User: The target is bis(5'-nucleosyl)-tetraphosphatase [asymmetrical] from Candidatus Yonathbacteria, possibly just one domain.

Target sequence: MLYSLMTRDEQSYGIIPLFRSGGQCMHLLIQHKKGHWSFPKGHPKEGESSFDTALRELHEETGINACTILPGVSFSDTYTFTDEGGDVINKTVTYYLGAVHDPRVEVDDPSTEKAEWLDAESAQKTASYESDKRIIESVQKYLHSQNLIKPPEEMV

Starting minibinder: MRVRLYRFTLPDEDGQRVLYDIVVYYYDGEDYTEYDFGSNYRRNLDTGEEVPLKPENLTEREKRLLRLMFELAKDGVPPEEIVRRVREASQ

Predicted starting complex, target first:
Amino acid sequence: MLYSLMTRDEQSYGIIPLFRSGGQCMHLLIQHKKGHWSFPKGHPKEGESSFDTALRELHEETGINACTILPGVSFSDTYTFTDEGGDVINKTVTYYLGAVHDPRVEVDDPSTEKAEWLDAESAQKTASYESDKRIIESVQKYLHSQNLIKPPEEMV
Amino acid sequence: MRVRLYRFTLPDEDGQRVLYDIVVYYYDGEDYTEYDFGSNYRRNLDTGEEVPLKPENLTEREKRLLRLMFELAKDGVPPEEIVRRVREASQ
Repeated sequence: MLYSLMTRDEQSYGIIPLFRSGGQCMHLLIQHKKGHWSFPKGHPKEGESSFDTALRELHEETGINACTILPGVSFSDTYTFTDEGGDVINKTVTYYLGAVHDPRVEVDDPSTEKAEWLDAESAQKTASYESDKRIIESVQKYLHSQNLIKPPEEMV
Repeated sequence: MRVRLYRFTLPDEDGQRVLYDIVVYYYDGEDYTEYDFGSNYRRNLDTGEEVPLKPENLTEREKRLLRLMFELAKDGVPPEEIVRRVREASQ
């Protein structure tokens, strides 16, 4: 009996949450029960848009309901891996920036250990994957280009 | 602006696994999309050697594959399909 290798595409959507605190822009990372840290994300359900998926996953994993997606920008990570069955998966994770004004977090999801608001430097160090670190760098570049991250004295 | 990270592994001529890590910035205009590359590199996963992807150190295959990626992105091809086509073109 010959085993066939199959190739398929997978997509996940998530929010890179943004909260302004003391002249800094904070990001929210979650720690999975498996130990790794990443942004909130997950697979779409029947009838969901990419925005619906991203907002639902944010809520499920962190309890955050009030989030405004910033228009005109997105960040994706496309990579390939082989699953346990030998199938080749081409996966894209797409993130949107989400402005959050109420930073309160309630972790009640069975696969999530905790969630932490972190400044950009701490988020860089805490994120488990190099790709997420590069995404944080690109987010910081974008926010700076939009004059959304400034020293406190410049904001007066 | 759309920022896309592409990460995929291809065998080289010796069968060693080479990871490509490519960042593309897309700037959309009314009638066009302009592209800019971020810091790009290849890493030989079997030796650990990492090399920045610059014109002077691209192989002929790498030049063709990067051109293919750019043309597909210009034509609106989704990123996962781009990776699939790059792998197929490398075989």

Every complex here is a computed model, and every outcome is a prediction rather than a measurement.

Binder Gln91, at the chain's end, has no steady target contact. What does glutamine 91 to arginine do?

Advisor: It scores level with the start, which remains the working design. Arginine finds no lasting partner either.

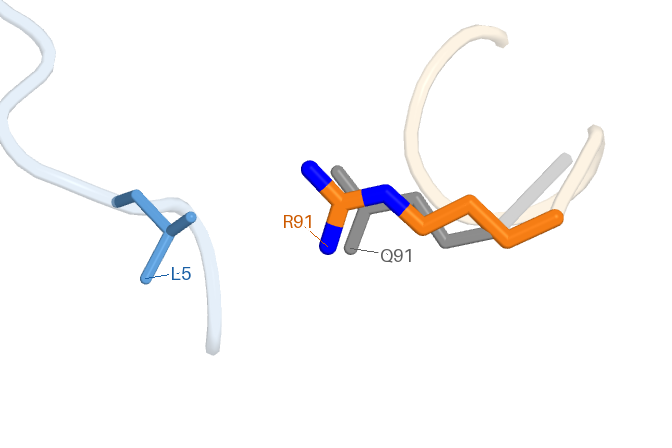
Glutamine 91 to arginine near target Leu5, with the old side chain gray, the new orange and target residues blue. Dashes in these pictures mark polar contacts in a single prediction; the text goes by what most predictions agree on, which may be fewer bonds.

User: In the binder's second helix, Arg87 rests against target Thr80. What about arginine 87 to glutamine?

Advisor: The result is essentially a tie, so arginine stays. Glutamine only grazes that threonine, suggesting the contact contributes little.

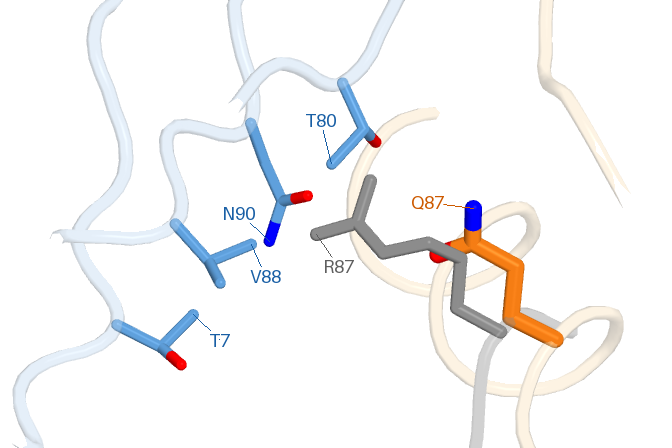
Arginine 87 to glutamine, with target Thr80, Val88 and Asn90.

User: On the binder's first strand, Arg4 brushes target Ser76. How does arginine 4 to lysine fare?

Advisor: It scores below the working design, and the model cannot place it confidently. Lysine keeps the charge, and such a faint contact doesn't explain the loss.

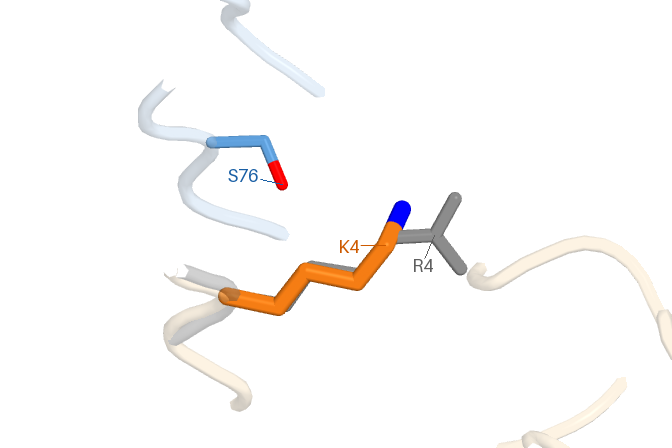
Arginine 4 to lysine beside target Ser76.

User: That strand's Leu5 and Arg7 make backbone hydrogen bonds with the target, at Ser76 and Thr78 between them. Leucine contacts target Asp77, Ser131 and Ile135; arginine salt-bridges Asp77 and touches Tyr79 and Ser131. What about leucine 5 to tyrosine with arginine 7 to tyrosine?

Advisor: The pair scores far below the working design, with no reliable placement. Two aromatic rings may crowd the paired strands, and the charge opposite target Asp77 disappears. Neither replacement can be blamed alone.

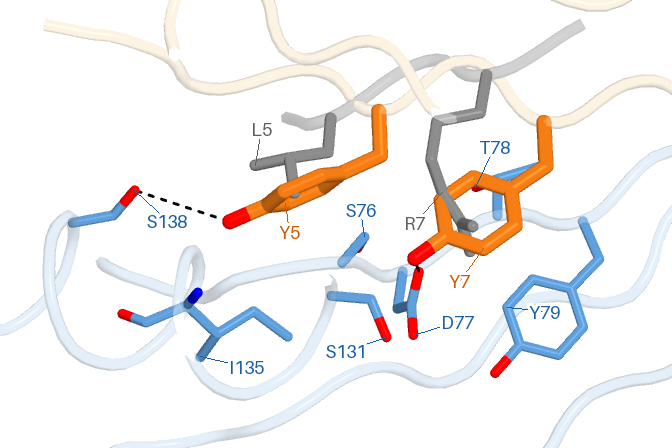
Leucine 5 to tyrosine and arginine 7 to tyrosine, with target Asp77, Tyr79 and Ile135.

User: Another step combines leucine 5 to glutamate with glutamate 80 to arginine. Binder Glu80, in the second helix, hydrogen-bonds to target Gln11 and Thr92 but presses against the like-charged Asp9. What happens?

Advisor: This lands far below the working design, and its position is uncertain. Arginine might suit target Asp9, but glutamate brings negative charge to leucine's place beside target Asp77 and Ile135. That could be the cost, though the effects aren't separated.

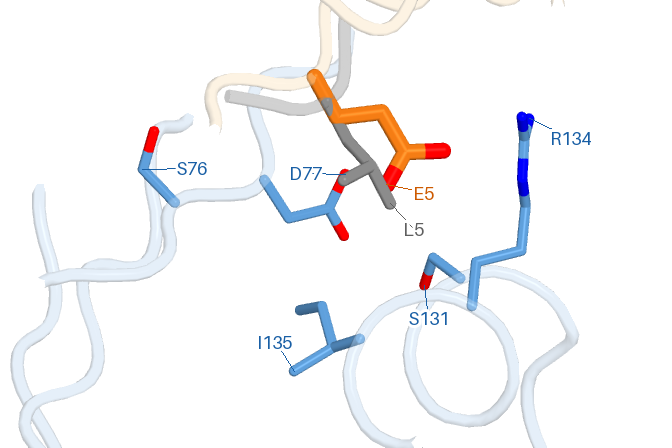
Leucine 5 to glutamate, laid onto the earlier pose, with target Asp77 and Ile135.

User: Binder Arg2 skims target Ser74, while binder Val3 pairs its backbone with target Ser74 and Ser76 and touches Phe75. What about arginine 2 to alanine with valine 3 to methionine?

Advisor: Together they score above the working design and replace it. Ala2 remains peripheral; Met3 keeps valine's contacts and also reaches Ile135 and Ser138 on a target helix. The longer hydrophobic chain probably fills that space better, though it isn't tested alone. Meanwhile, binder Leu5, Tyr25 and Arg84 lose contact with target Ile135, Lys141 and Asp9, respectively.

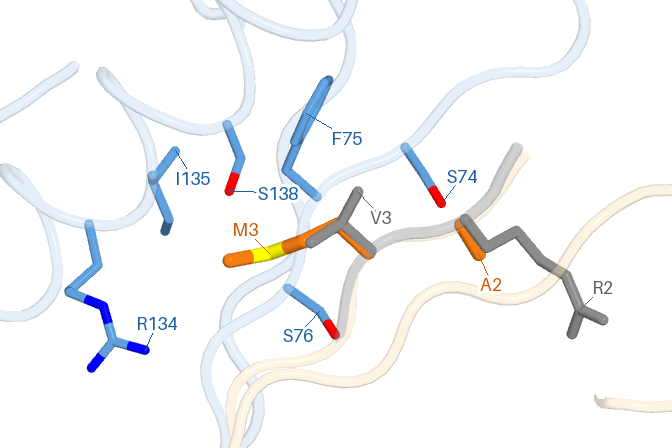
Valine 3 to methionine and arginine 2 to alanine, with target Ser74, Phe75, Ile135 and Ser138.

User: With binder Ala2 hardly meeting target Ser74, what does alanine 2 to leucine do?

Advisor: It falls far below the working design, without a dependable binding mode. The contacts offer no explanation, and size alone won't do, since arginine is accommodated here.

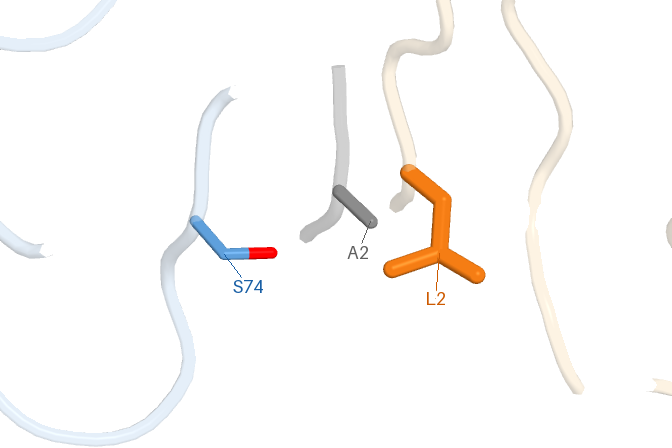
Alanine 2 to leucine, laid onto the earlier pose, beside target Ser74.

User: Binder Met3 lies in the paired strand, and binder Asp14 in a loop without steady target contact. What about methionine 3 to proline with aspartate 14 to asparagine?

Advisor: The variant scores far below the working design and has no convincing placement. Proline is the likelier cause, because it lacks the backbone hydrogen that strand pairing uses.

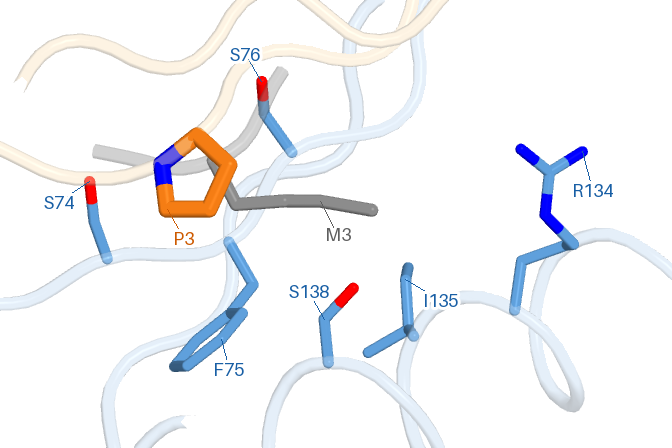
Methionine 3 to proline, laid onto the earlier pose, with target Ser74, Phe75 and Ser76.

User: Binder Leu5 now leans on target Asp77 and Ser131, and binder Glu80 additionally touches target Asn90. How about leucine 5 to glycine with glutamate 80 to arginine?

Advisor: The score is far below the working design's, and the complex is uncertain. Glycine removes packing and may loosen the strand. However, Arg80 appears in both this step and the Glu5 one, so it may contribute.

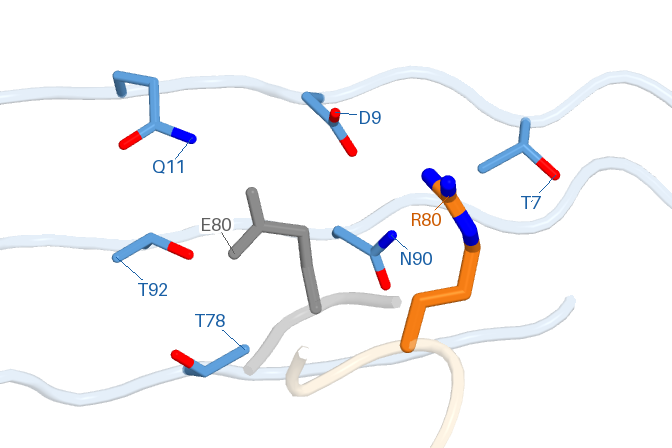
Glutamate 80 to arginine, with target Asp9, Gln11 and Thr92.

User: Binder Met1 makes backbone bonds to target Gly72 and Ser74 and nestles against Phe75 and Tyr142; binder Arg87 still meets target Thr80. What about methionine 1 to arginine with arginine 87 to glutamine?

Advisor: They score far below the working design, with no trustworthy placement. Gln87 alone is neutral in the starting design, so the likelier problem is putting charge against an aromatic patch.

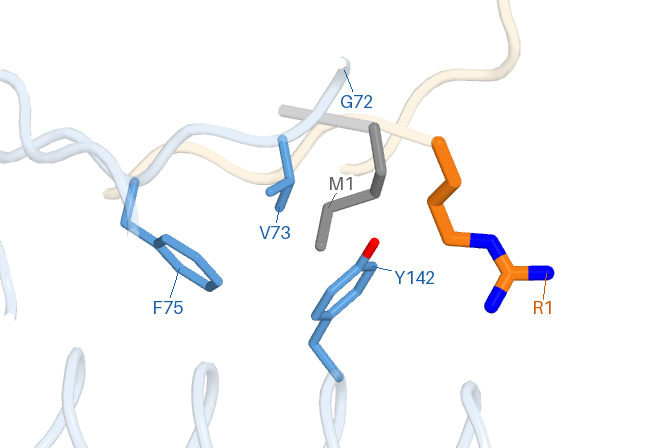
Methionine 1 to arginine, laid onto the earlier pose, with target Phe75 and Tyr142.

User: Binder Glu80 still faces target Asp9. What comes of glutamate 80 to tryptophan with arginine 87 to glutamine?

Advisor: This scores above the working design, and both replacements carry forward. Trp80 covers target Asp9, Gln11 and Thr92, while Gln87 hydrogen-bonds to target Asn90. A broad, uncharged ring plausibly adds packing and relieves repulsion, although binder Glu81 now approaches that aspartate. The glutamine's new bond may also help.

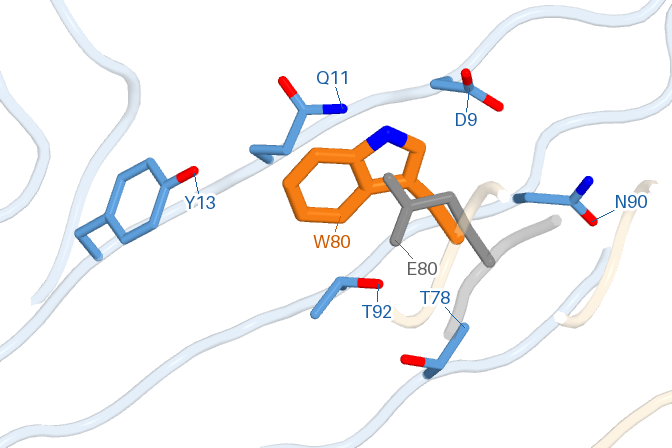
Glutamate 80 to tryptophan, with target Asp9, Gln11 and Thr92.

User: On the binder's second strand, Tyr25 lies against target Ser138 and hydrogen-bonds to it. What about tyrosine 25 to glycine?

Advisor: It drops far below the working design, and the model is unsure where it sits. Glycine offers neither ring nor hydroxyl, and may weaken the binder's own sheet.

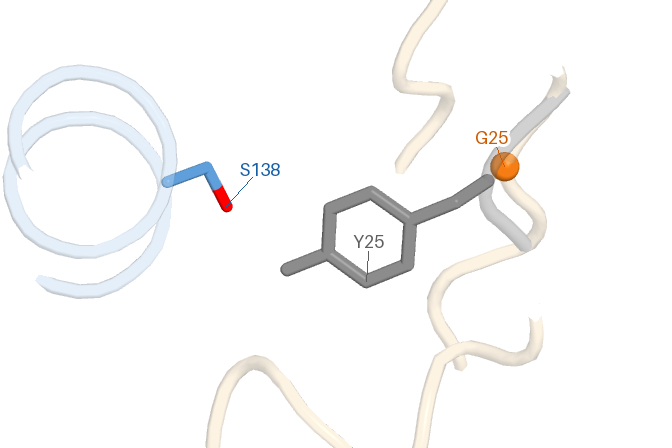
Tyrosine 25 to glycine beside target Ser138.

User: Binder Arg7 salt-bridges target Asp77, touches Tyr79 and pairs its backbone with Thr78 and Thr80. What does arginine 7 to alanine do?

Advisor: Alanine scores below the working design. The backbone bonds and tyrosine contact survive, and binder Tyr6 picks up target Thr78, so the missing salt bridge is the probable cost.

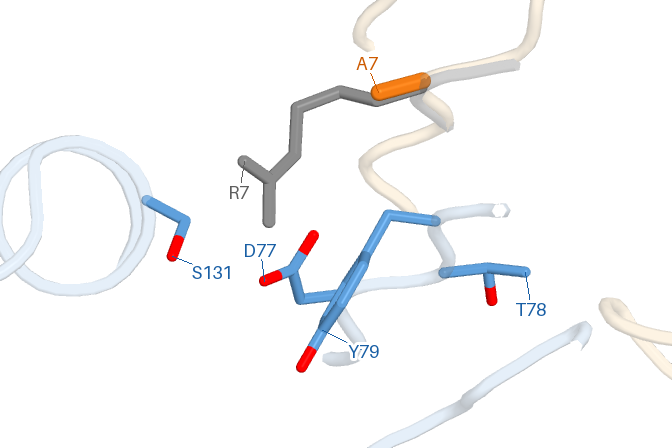
Arginine 7 to alanine, with target Asp77, Thr78 and Tyr79.

User: Binder Met3 sits among target Phe75, Ile135 and Ser138. And methionine 3 to arginine?

Advisor: That scores far below the working design, with no clear binding mode. Arginine has the reach, but burying its charge in this largely hydrophobic site is likely unfavorable.

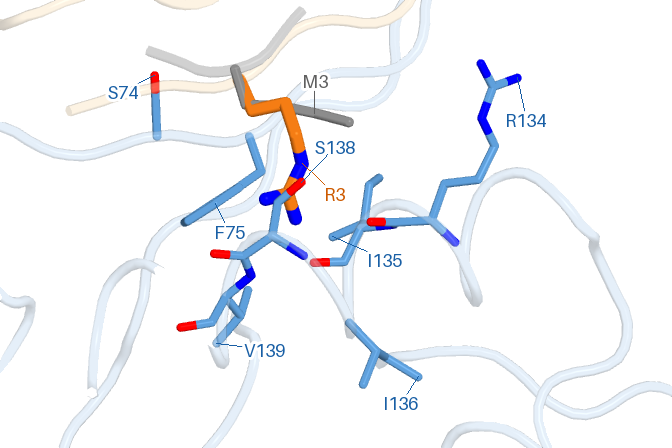
Methionine 3 to arginine, laid onto the earlier pose, with target Phe75, Ile135 and Val139.

User: Binder Met3 and Tyr25 both touch target Ser138. What about methionine 3 to valine with tyrosine 25 to glutamate?

Advisor: The combination comes in below the working design. Val3 no longer reaches target Ile135 or Ser138, though binder Leu5 regains the isoleucine. Glu25 trades the serine for a salt bridge with target Lys141, which apparently doesn't offset the combined loss of packing.

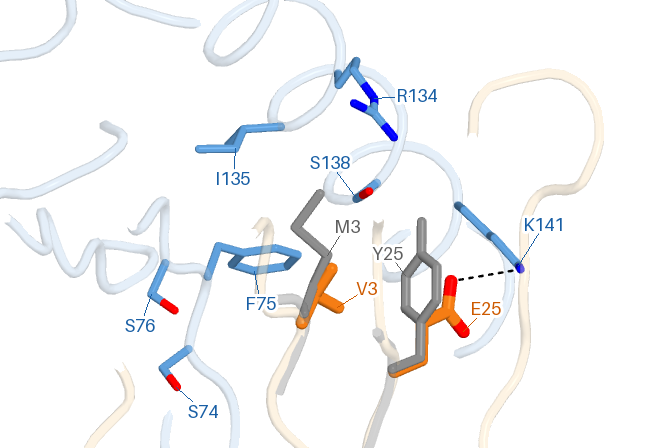
Methionine 3 to valine and tyrosine 25 to glutamate, with target Ile135, Ser138 and Lys141.

User: Val23, on the binder's second strand, only just reaches target Arg134. How does valine 23 to glutamate fare?

Advisor: It scores above the working design and takes its place. Glu23 forms a salt bridge with target Arg134, alongside binder Asp21. Turning a marginal contact into a charge pair likely explains the gain.

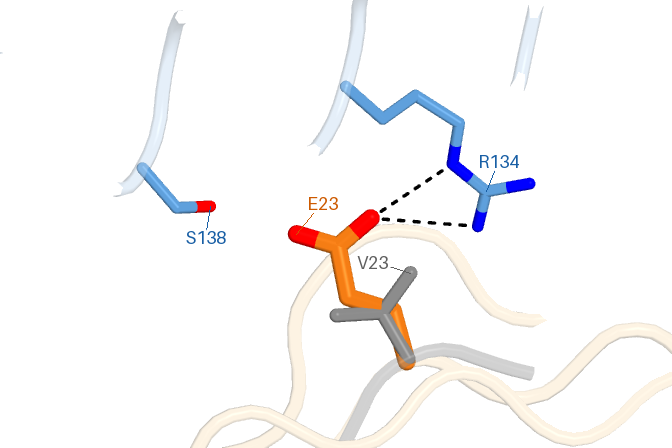
Valine 23 to glutamate, with target Arg134 and Ser138.

User: Binder Met3 reaches the target helix, and binder Trp80 covers target Asp9, Gln11 and Thr92. What about methionine 3 to valine with tryptophan 80 to alanine?

Advisor: These score far below the working design. Val3 again loses target Ile135 and Ser138. Ala80 loses target Gln11, though it touches Asp9 and Asn90 and makes a backbone bond to Thr92. Shrinking both side chains probably sacrifices too much packing, in unknown shares.

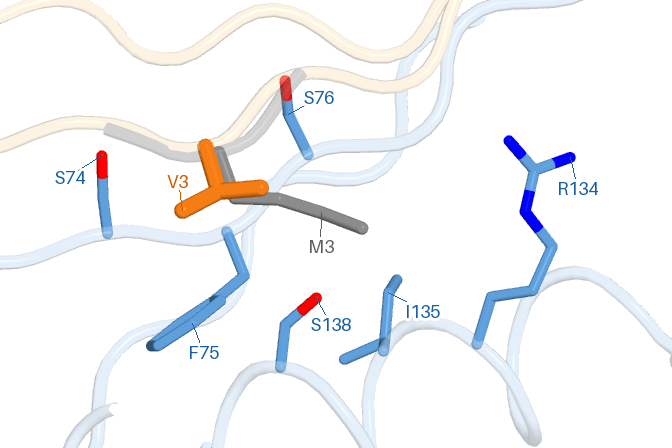
Methionine 3 to valine, with target Phe75, Ile135 and Ser138.

User: Which design is best overall?

Advisor: The one carrying Ala2, Met3, Glu23, Trp80 and Gln87. It scores far above the start, with a confidently modelled interface.

Final sequence: MAMRLYRFTLPDEDGQRVLYDIEVYYYDGEDYTEYDFGSNYRRNLDTGEEVPLKPENLTEREKRLLRLMFELAKDGVPPWEIVRRVQEASQ

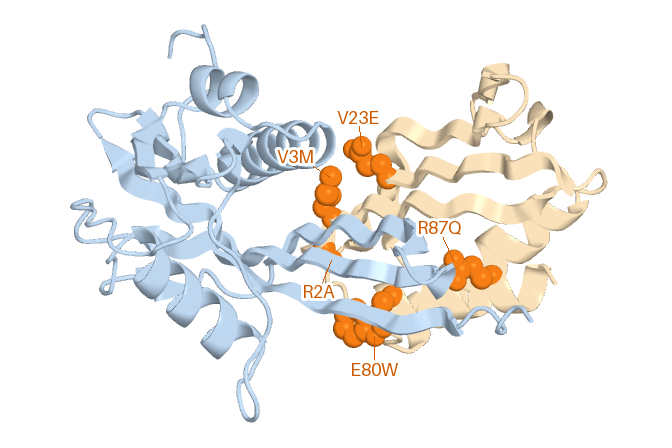
The final complex, with the target pale blue, the binder pale orange and changed side chains as orange spheres.

User: What does this target want from a binder?

Advisor: The predictions favor a strand whose positions 1, 3, 5 and 7 pair with the target backbone from Gly72 to Thr80. Its side chains matter too: methionine at 1 against target Phe75 and Tyr142, a long hydrophobic chain at 3 reaching target Ile135, probably leucine at 5, and arginine at 7 for target Asp77.

On the next binder strand, they favor acids at 21 and 23 facing target Arg134, and tyrosine at 25 against target Ser138. On the binder helix, they favor tryptophan at 80 over target Asp9, Gln11 and Thr92, accompanied by glutamine at 87 beside target Asn90.

They argue against charge at binder positions 1, 3 and 5, proline or glycine in the contacting strands, and shrinking the main packing residues. Even lightly contacting positions deserve care, since leucine at 2 and lysine at 4 both lower predicted binding.